Designing a nanobody against a PLAT domain-containing protein

The target, a PLAT domain-containing protein: MANISRIDVRIATGNRSGAGTNGHIFIGACGREFVIDSSDDDFERGADRTYTLGAGGNVSHKEFNDPRNPQLNTGHLTRFPVYLRFEPAGDHADWNLEQVDITVNPGENQVKYTTLASGPNLWLGQNYGKMIYLKGT

The starting nanobody: EVQLVESGGGLVQPGRSLTLSCAASGFTSNIPMSGWYRQAPGKQRELVAAIQGGGTWYADSVKGRFTISRDNAKNSIYLQMNSLRPEDTALYYCAALILVSDKWETYWGQGTQVTVSS

The target site combines strand residues, including His24, Phe26, Arg32 and Val35, with loop residues such as His61, Glu63, Phe64 and Pro70. Numbering is sequential along each chain, not an antibody scheme. All structures and binding outcomes here are computed predictions, not assay results. Each variant carries binder substitutions made in the parent, meaning the best design so far.

Binder Met33 and Ala95 touch target Phe64, while Leu99 meets target His24 and Thr106 meets target Glu63. Say we change Met33, Ala95 and Thr106 to Tyr, and Leu99 to Gln: gain, loss or no real change in binding? A large predicted loss, with no reliable pose. Three new rings may crowd the interface.

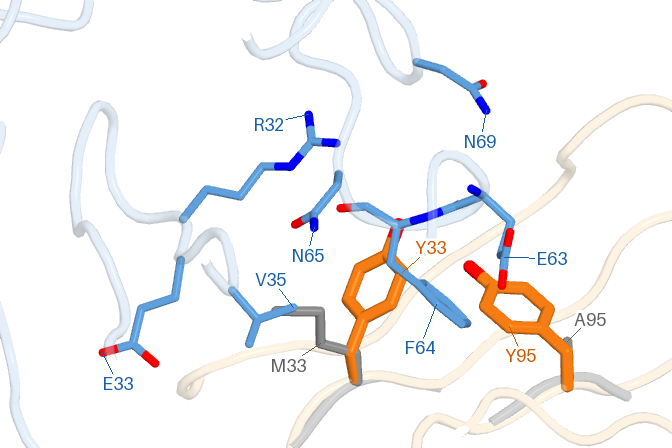
Met33 to Tyr and Ala95 to Tyr overlaid on the parent's pose near target Val35, Glu63 and Phe64, with old side chains gray, new ones orange and target residues blue. The close-ups each come from a single predicted structure, whose polar contacts are dashed; a bond that most other predictions lack is treated as absent in the text.

Binder Gln52 hydrogen-bonds to the target backbone at Glu33 and Phe64, Ser34 and Ala96 graze Phe64, and Thr106 bonds to target Glu63. Ser34 to Met, Gln52 to Leu, Ala96 to Ile and Thr106 to His: keep or toss? Toss; predicted binding is far worse and the pose uncertain. Leucine cannot make glutamine's side-chain hydrogen bonds, one possible cause among several.

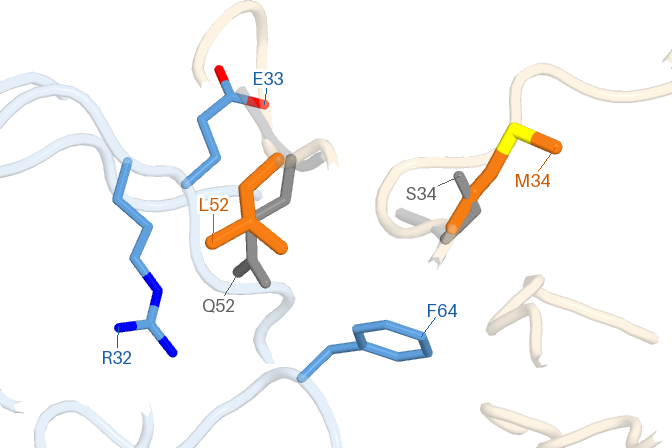
Gln52 to Leu and Ser34 to Met, overlaid near target Arg32, Glu33 and Phe64.

Binder Gly35, Ala95 and Leu97 lie around target Phe64, and Leu99 against target His24. Is a variant with Gly35 to Phe, Ala95 to Gly, Leu97 to Thr and Leu99 to Phe expected to keep, gain or lose binding? It is expected to lose heavily. No dependable complex emerges, perhaps because redistributing bulk spoils the fit.

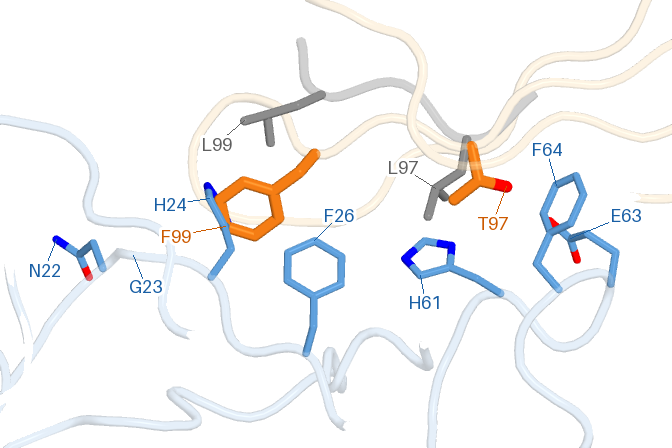
Leu99 to Phe and Leu97 to Thr, overlaid near target His24, His61 and Phe64.

Leu97, in the binder's CDR3 loop, nestles against target Val35, His61 and Phe64. Is binding preserved with Leu97 to Ile alone? No, it is predicted to fall sharply, leaving the placement unclear. The isomers are similarly hydrophobic, so isoleucine's branching nearer the backbone is the likely problem.

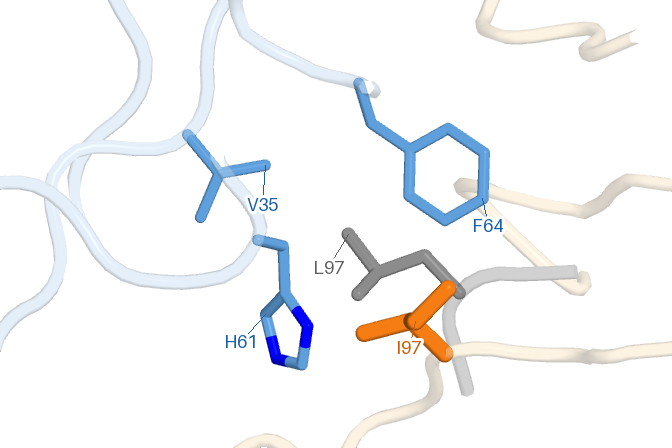
Leu97 to Ile beside target Val35, His61 and Phe64.

Met33, in CDR1, lies across target Phe26, Phe34, Val35 and Phe64. Would the Met33 to Leu variant bind better or worse than the parent? Worse, by prediction, and without a trustworthy pose. Flexible, unbranched methionine may follow this hydrophobic surface more easily.

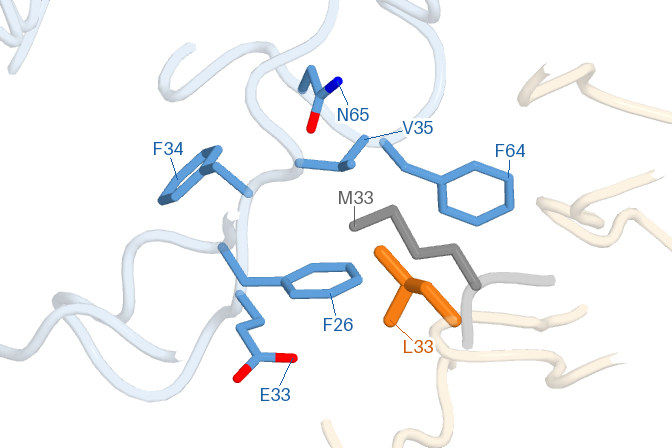
Met33 to Leu beside target Phe26, Phe34, Val35 and Phe64.

Say we change Leu97 to Tyr, where leucine meets target Val35, His61 and Phe64: gain, loss or no real change? A large computed loss. The new contacts are unresolved, but a rigid ring with a polar tip may be too big here.

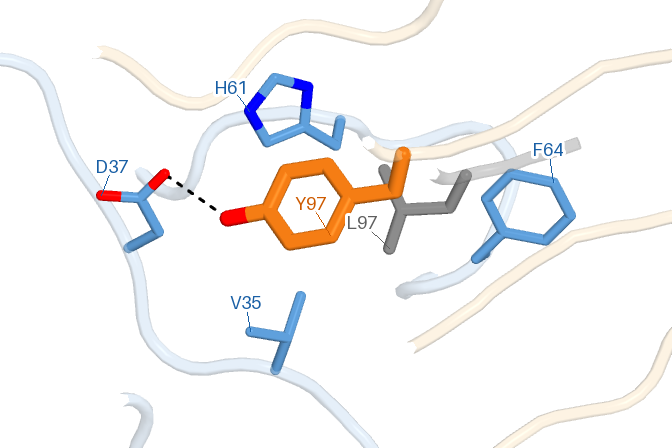
Leu97 to Tyr beside target Val35, Asp37, His61 and Phe64.

Leu97 to Gly removes the side chain from that same patch: keep or toss? Toss; predicted binding worsens, though less than with isoleucine or tyrosine. The pose is again uncertain, but the pattern suggests that a gap costs less than a misfitting side chain.

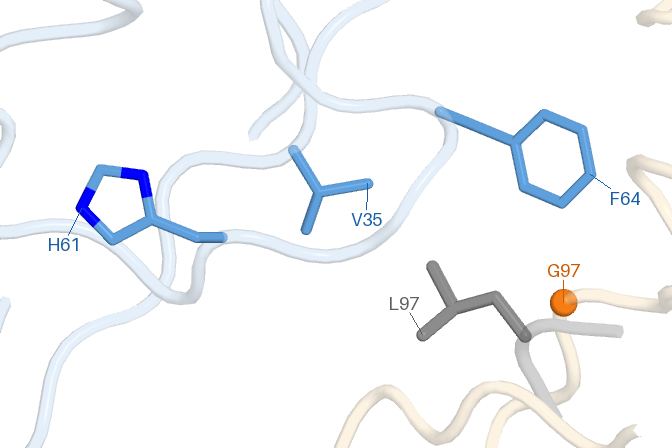
Leu97 to Gly beside target Val35, His61 and Phe64.

Thr106, in CDR3, both hydrogen-bonds to target Glu63 and rests against it. Should we expect Thr106 to Asp to keep, gain or lose binding? Expect a steep loss, with no settled pose. Repulsion between neighboring carboxylates is a plausible reason.

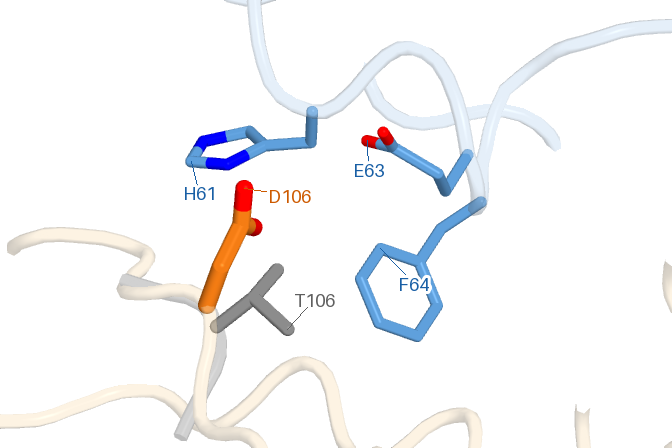
Thr106 to Asp beside target His61, Glu63 and Phe64.

Is binding preserved with Thr106 to Ser, which retains the hydroxyl facing target Glu63 but drops the methyl? No, predicted binding is reduced. Serine hydrogen-bonds to target His61 and Glu63 but no longer packs against Glu63. Binder Met33 also trades target Phe34 for Glu33, and binder Gln52 loses its packing against target Arg32. Threonine's methyl seems to matter more than an extra hydrogen bond.

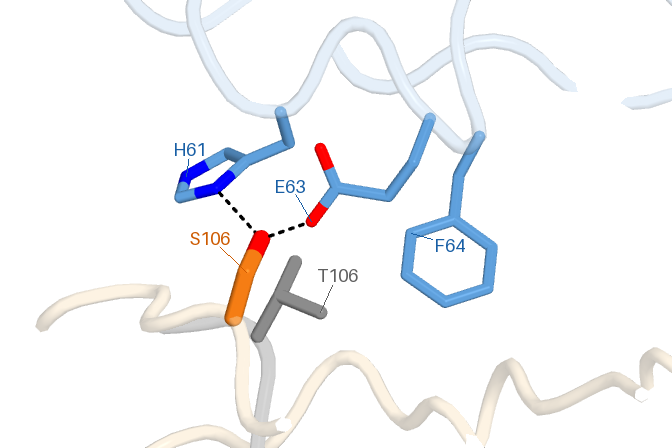
Thr106 to Ser beside target His61, Glu63 and Phe64.

Binder Gly55 skims target Gly31 and Asp102 skims target His24 and Ala89, while Leu97 and Leu99 meet target Phe64 and His24 respectively. Would Gly55, Leu97 and Leu99 to Ile, plus Asp102 to Gly, bind better or worse than the parent? Far worse in the model, which cannot place it reliably. Isoleucine at 97, already costly alone, could be explanation enough.

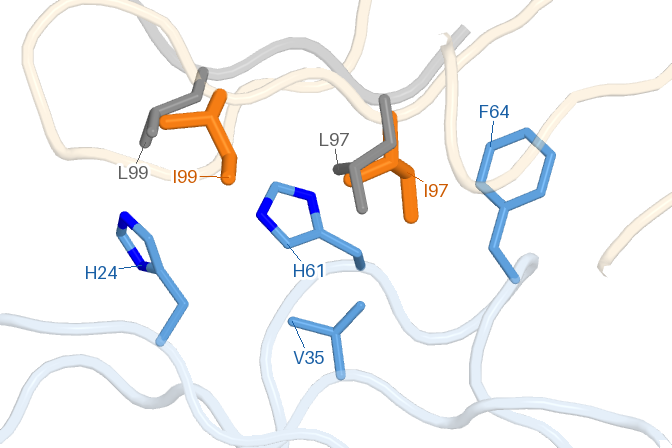
Leu97 to Ile and Leu99 to Ile beside target His24, Val35, His61 and Phe64.

Say we change only Thr106 to His, replacing the hydrogen-bond partner of target Glu63: gain, loss or no real change? A large predicted loss, with the binding geometry in doubt. Histidine can hydrogen-bond too, but its ring probably fits poorly in threonine's space.

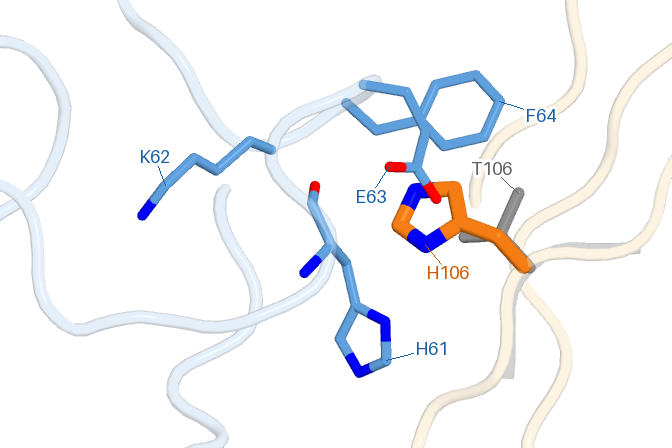
Thr106 to His, overlaid near target His61, Glu63 and Phe64.

Binder Trp104 hydrogen-bonds to target His24 and covers Phe26, Val35 and His61. Binder Leu99 and Asp102 also adjoin His24, and Gly55 is near target Gly31. Is Gly55 to Gln, Leu99 to Asn, Asp102 to Phe and Trp104 to Pro likely to keep, gain or lose binding? A severe loss is predicted, with no clear pose. Losing the broad indole is a reasonable suspect, though it is not isolated.

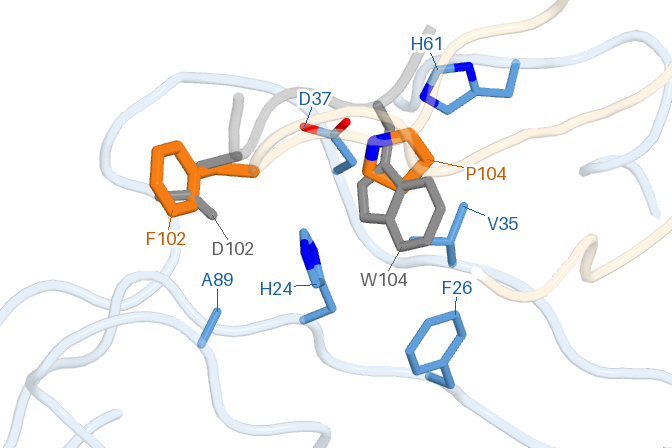
Trp104 to Pro and Asp102 to Phe beside target His24, Phe26, Val35 and Ala89.

Trp57, in CDR2, contacts target Cys30, Gly31, Arg32, Pro70 and Leu72. Is binding preserved with Trp57 to Phe? Preserved and improved, by prediction, so this variant becomes the parent. Phenylalanine retains only the packing against Arg32 and Pro70. The contacts do not explain the gain, although the smaller ring may sit more comfortably.

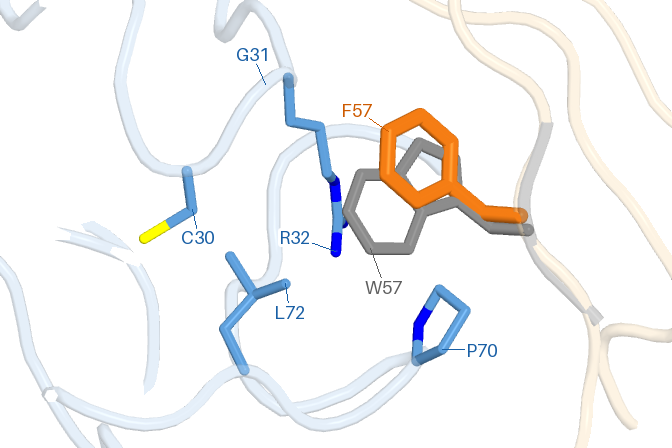
Trp57 to Phe beside target Cys30, Gly31, Arg32, Pro70 and Leu72.

In this parent, Met33 spans the patch around target Phe26, Val35 and Phe64, Ser34 grazes Phe64, and Thr28 and Gly55 lack steady contacts. Would Thr28 to Ile, Met33 to Ile, Ser34 to Ala and Gly55 to Asn bind better or worse? Worse, as computed. Asn55 hydrogen-bonds to the backbone of target Gly31, but Ile33 reaches only Phe64. Binder Tyr37 gains contact with Phe64, Gln52 loses it, and Leu97 leaves target Val35. The lost contacts may outweigh the new ones.

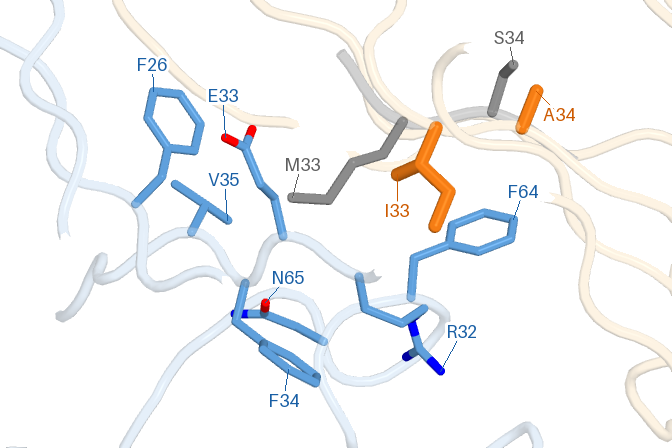
Met33 to Ile and Ser34 to Ala beside target Phe26, Val35 and Phe64.

Binder Gly35, Ala95 and Ala96 brush target Phe64, and Phe57 rests on target Arg32 and Pro70. Say we introduce Gly35 to Asp, Phe57 to Val, Ala95 to Arg and Ala96 to Phe: gain, loss or no real change? A large modelled loss, without a credible pose. Charge and bulk near Phe64 could be responsible, as could the missing ring at 57.

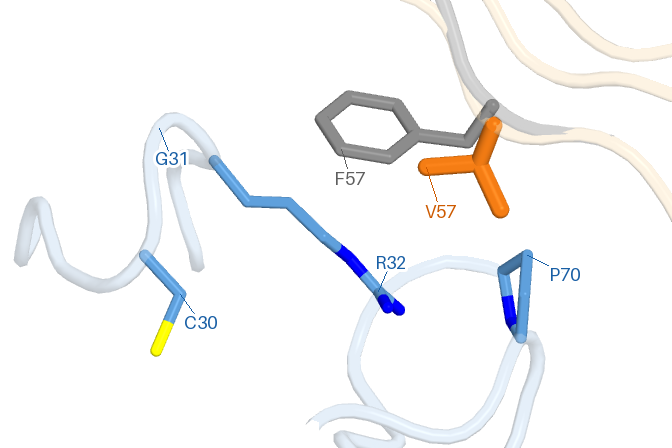
Phe57 to Val, overlaid near target Arg32 and Pro70.

Binder Met33 and Ser34 adjoin target Phe64, Phe57 meets target Arg32, and Leu99 meets target His24. Met33 to Phe, Ser34 to Arg, Phe57 to Leu and Leu99 to Arg: keep or toss? Toss; predicted binding is much weaker. There are no reliable contacts to inspect, but larger side chains may overfill the space by Phe64.

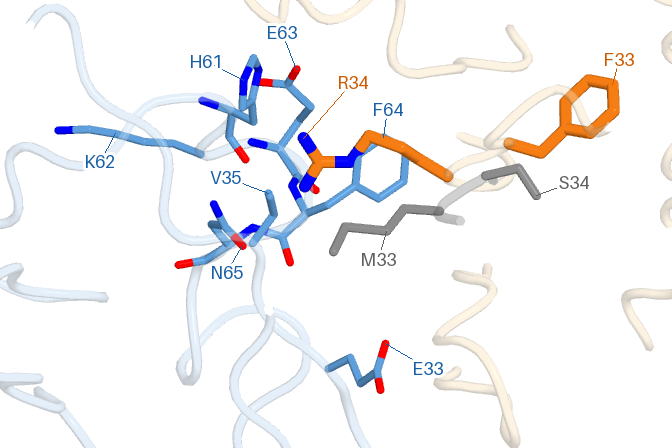
Met33 to Phe and Ser34 to Arg, overlaid near target Val35, Glu63 and Phe64.

Binder Ser34 and Leu97 border target Phe64, Phe57 touches target Pro70, and Thr106 bonds to target Glu63. Should Ser34 to Phe, Phe57 to Thr, Leu97 to Phe and Thr106 to Arg keep, gain or lose binding? The prediction is a heavy loss and an undetermined pose, consistent with the sensitivity already seen at 97 and 106.

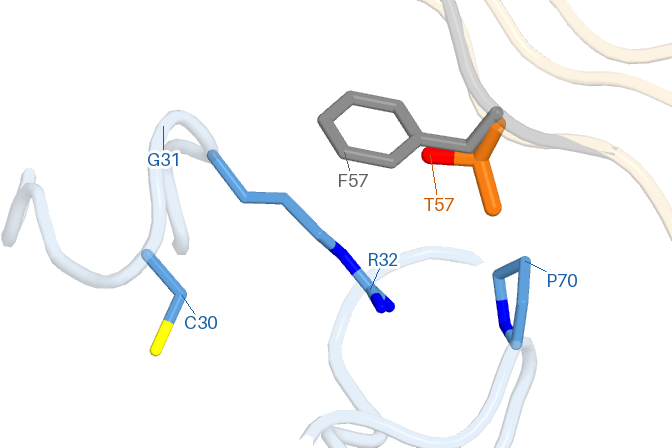
Phe57 to Thr, overlaid near target Arg32 and Pro70.

Binder Pro32, in CDR1, leans on target Phe26, Ser34 grazes target Phe64, and Gly55 and Asp102 have no steady partners. Is binding preserved with Pro32 to His, Ser34 to Ala, Gly55 to Asn and Asp102 to Asn? Preserved and improved in the prediction, and all four are carried forward. His32 packs against target Phe26, Glu33 and Val35 and hydrogen-bonds to the Glu33 backbone, while binder Met33 gives up target Phe26, Phe34 and Val35 and gains Arg32. Asn55 bonds to the backbone of target Gly31, and Asn102 to target His24 and the Asn22 backbone. Ala34 still only brushes Phe64. The new polar contacts plausibly help, but no single substitution can be credited, and Ala34 and Asn55 also appear in a losing variant.

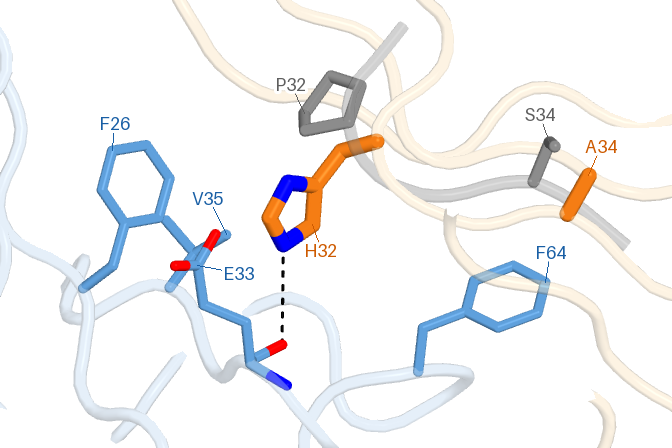
Pro32 to His and Ser34 to Ala beside target Phe26, Glu33, Val35 and Phe64.

This variant, which also inherits Trp57 to Phe, is the best overall, with a confidently modelled interface and far better predicted binding than the start.

Its sequence: EVQLVESGGGLVQPGRSLTLSCAASGFTSNIHMAGWYRQAPGKQRELVAAIQGGNTFYADSVKGRFTISRDNAKNSIYLQMNSLRPEDTALYYCAALILVSNKWETYWGQGTQVTVSS

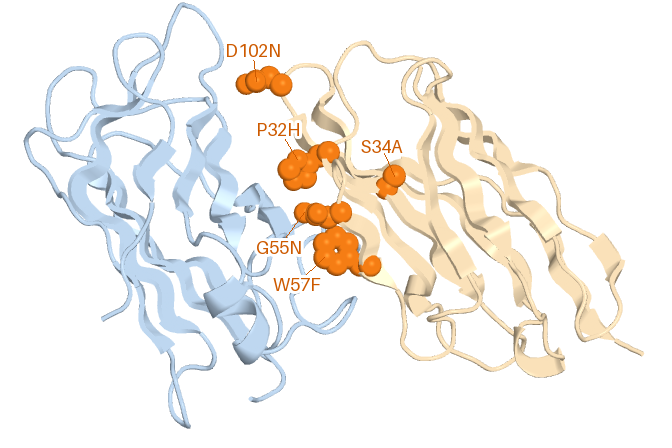
The whole final complex, target pale blue and binder pale orange, with side chains that differ from the start as orange spheres.

The predictions favor a binder with closely fitted hydrophobic side chains over target Phe26, Val35 and Phe64: leucine at 97, flexible methionine at 33 and, on less direct evidence, tryptophan at 104. At 106 they favor threonine, offering target Glu63 both a hydroxyl and a methyl, and at 57 phenylalanine over tryptophan. Binder Gln52 and framework Tyr37, Leu47 and Trp108 add supporting contacts. Around this core, His32, Asn55 and Asn102 are favored as a group, each hydrogen-bonding to the target backbone. The predictions argue against reshaping Leu97, branching at 33, and an acid or a ring at 106, and, more tentatively, against bulk or charge at the small binder positions 34, 35, 95 and 96 beside target Phe64.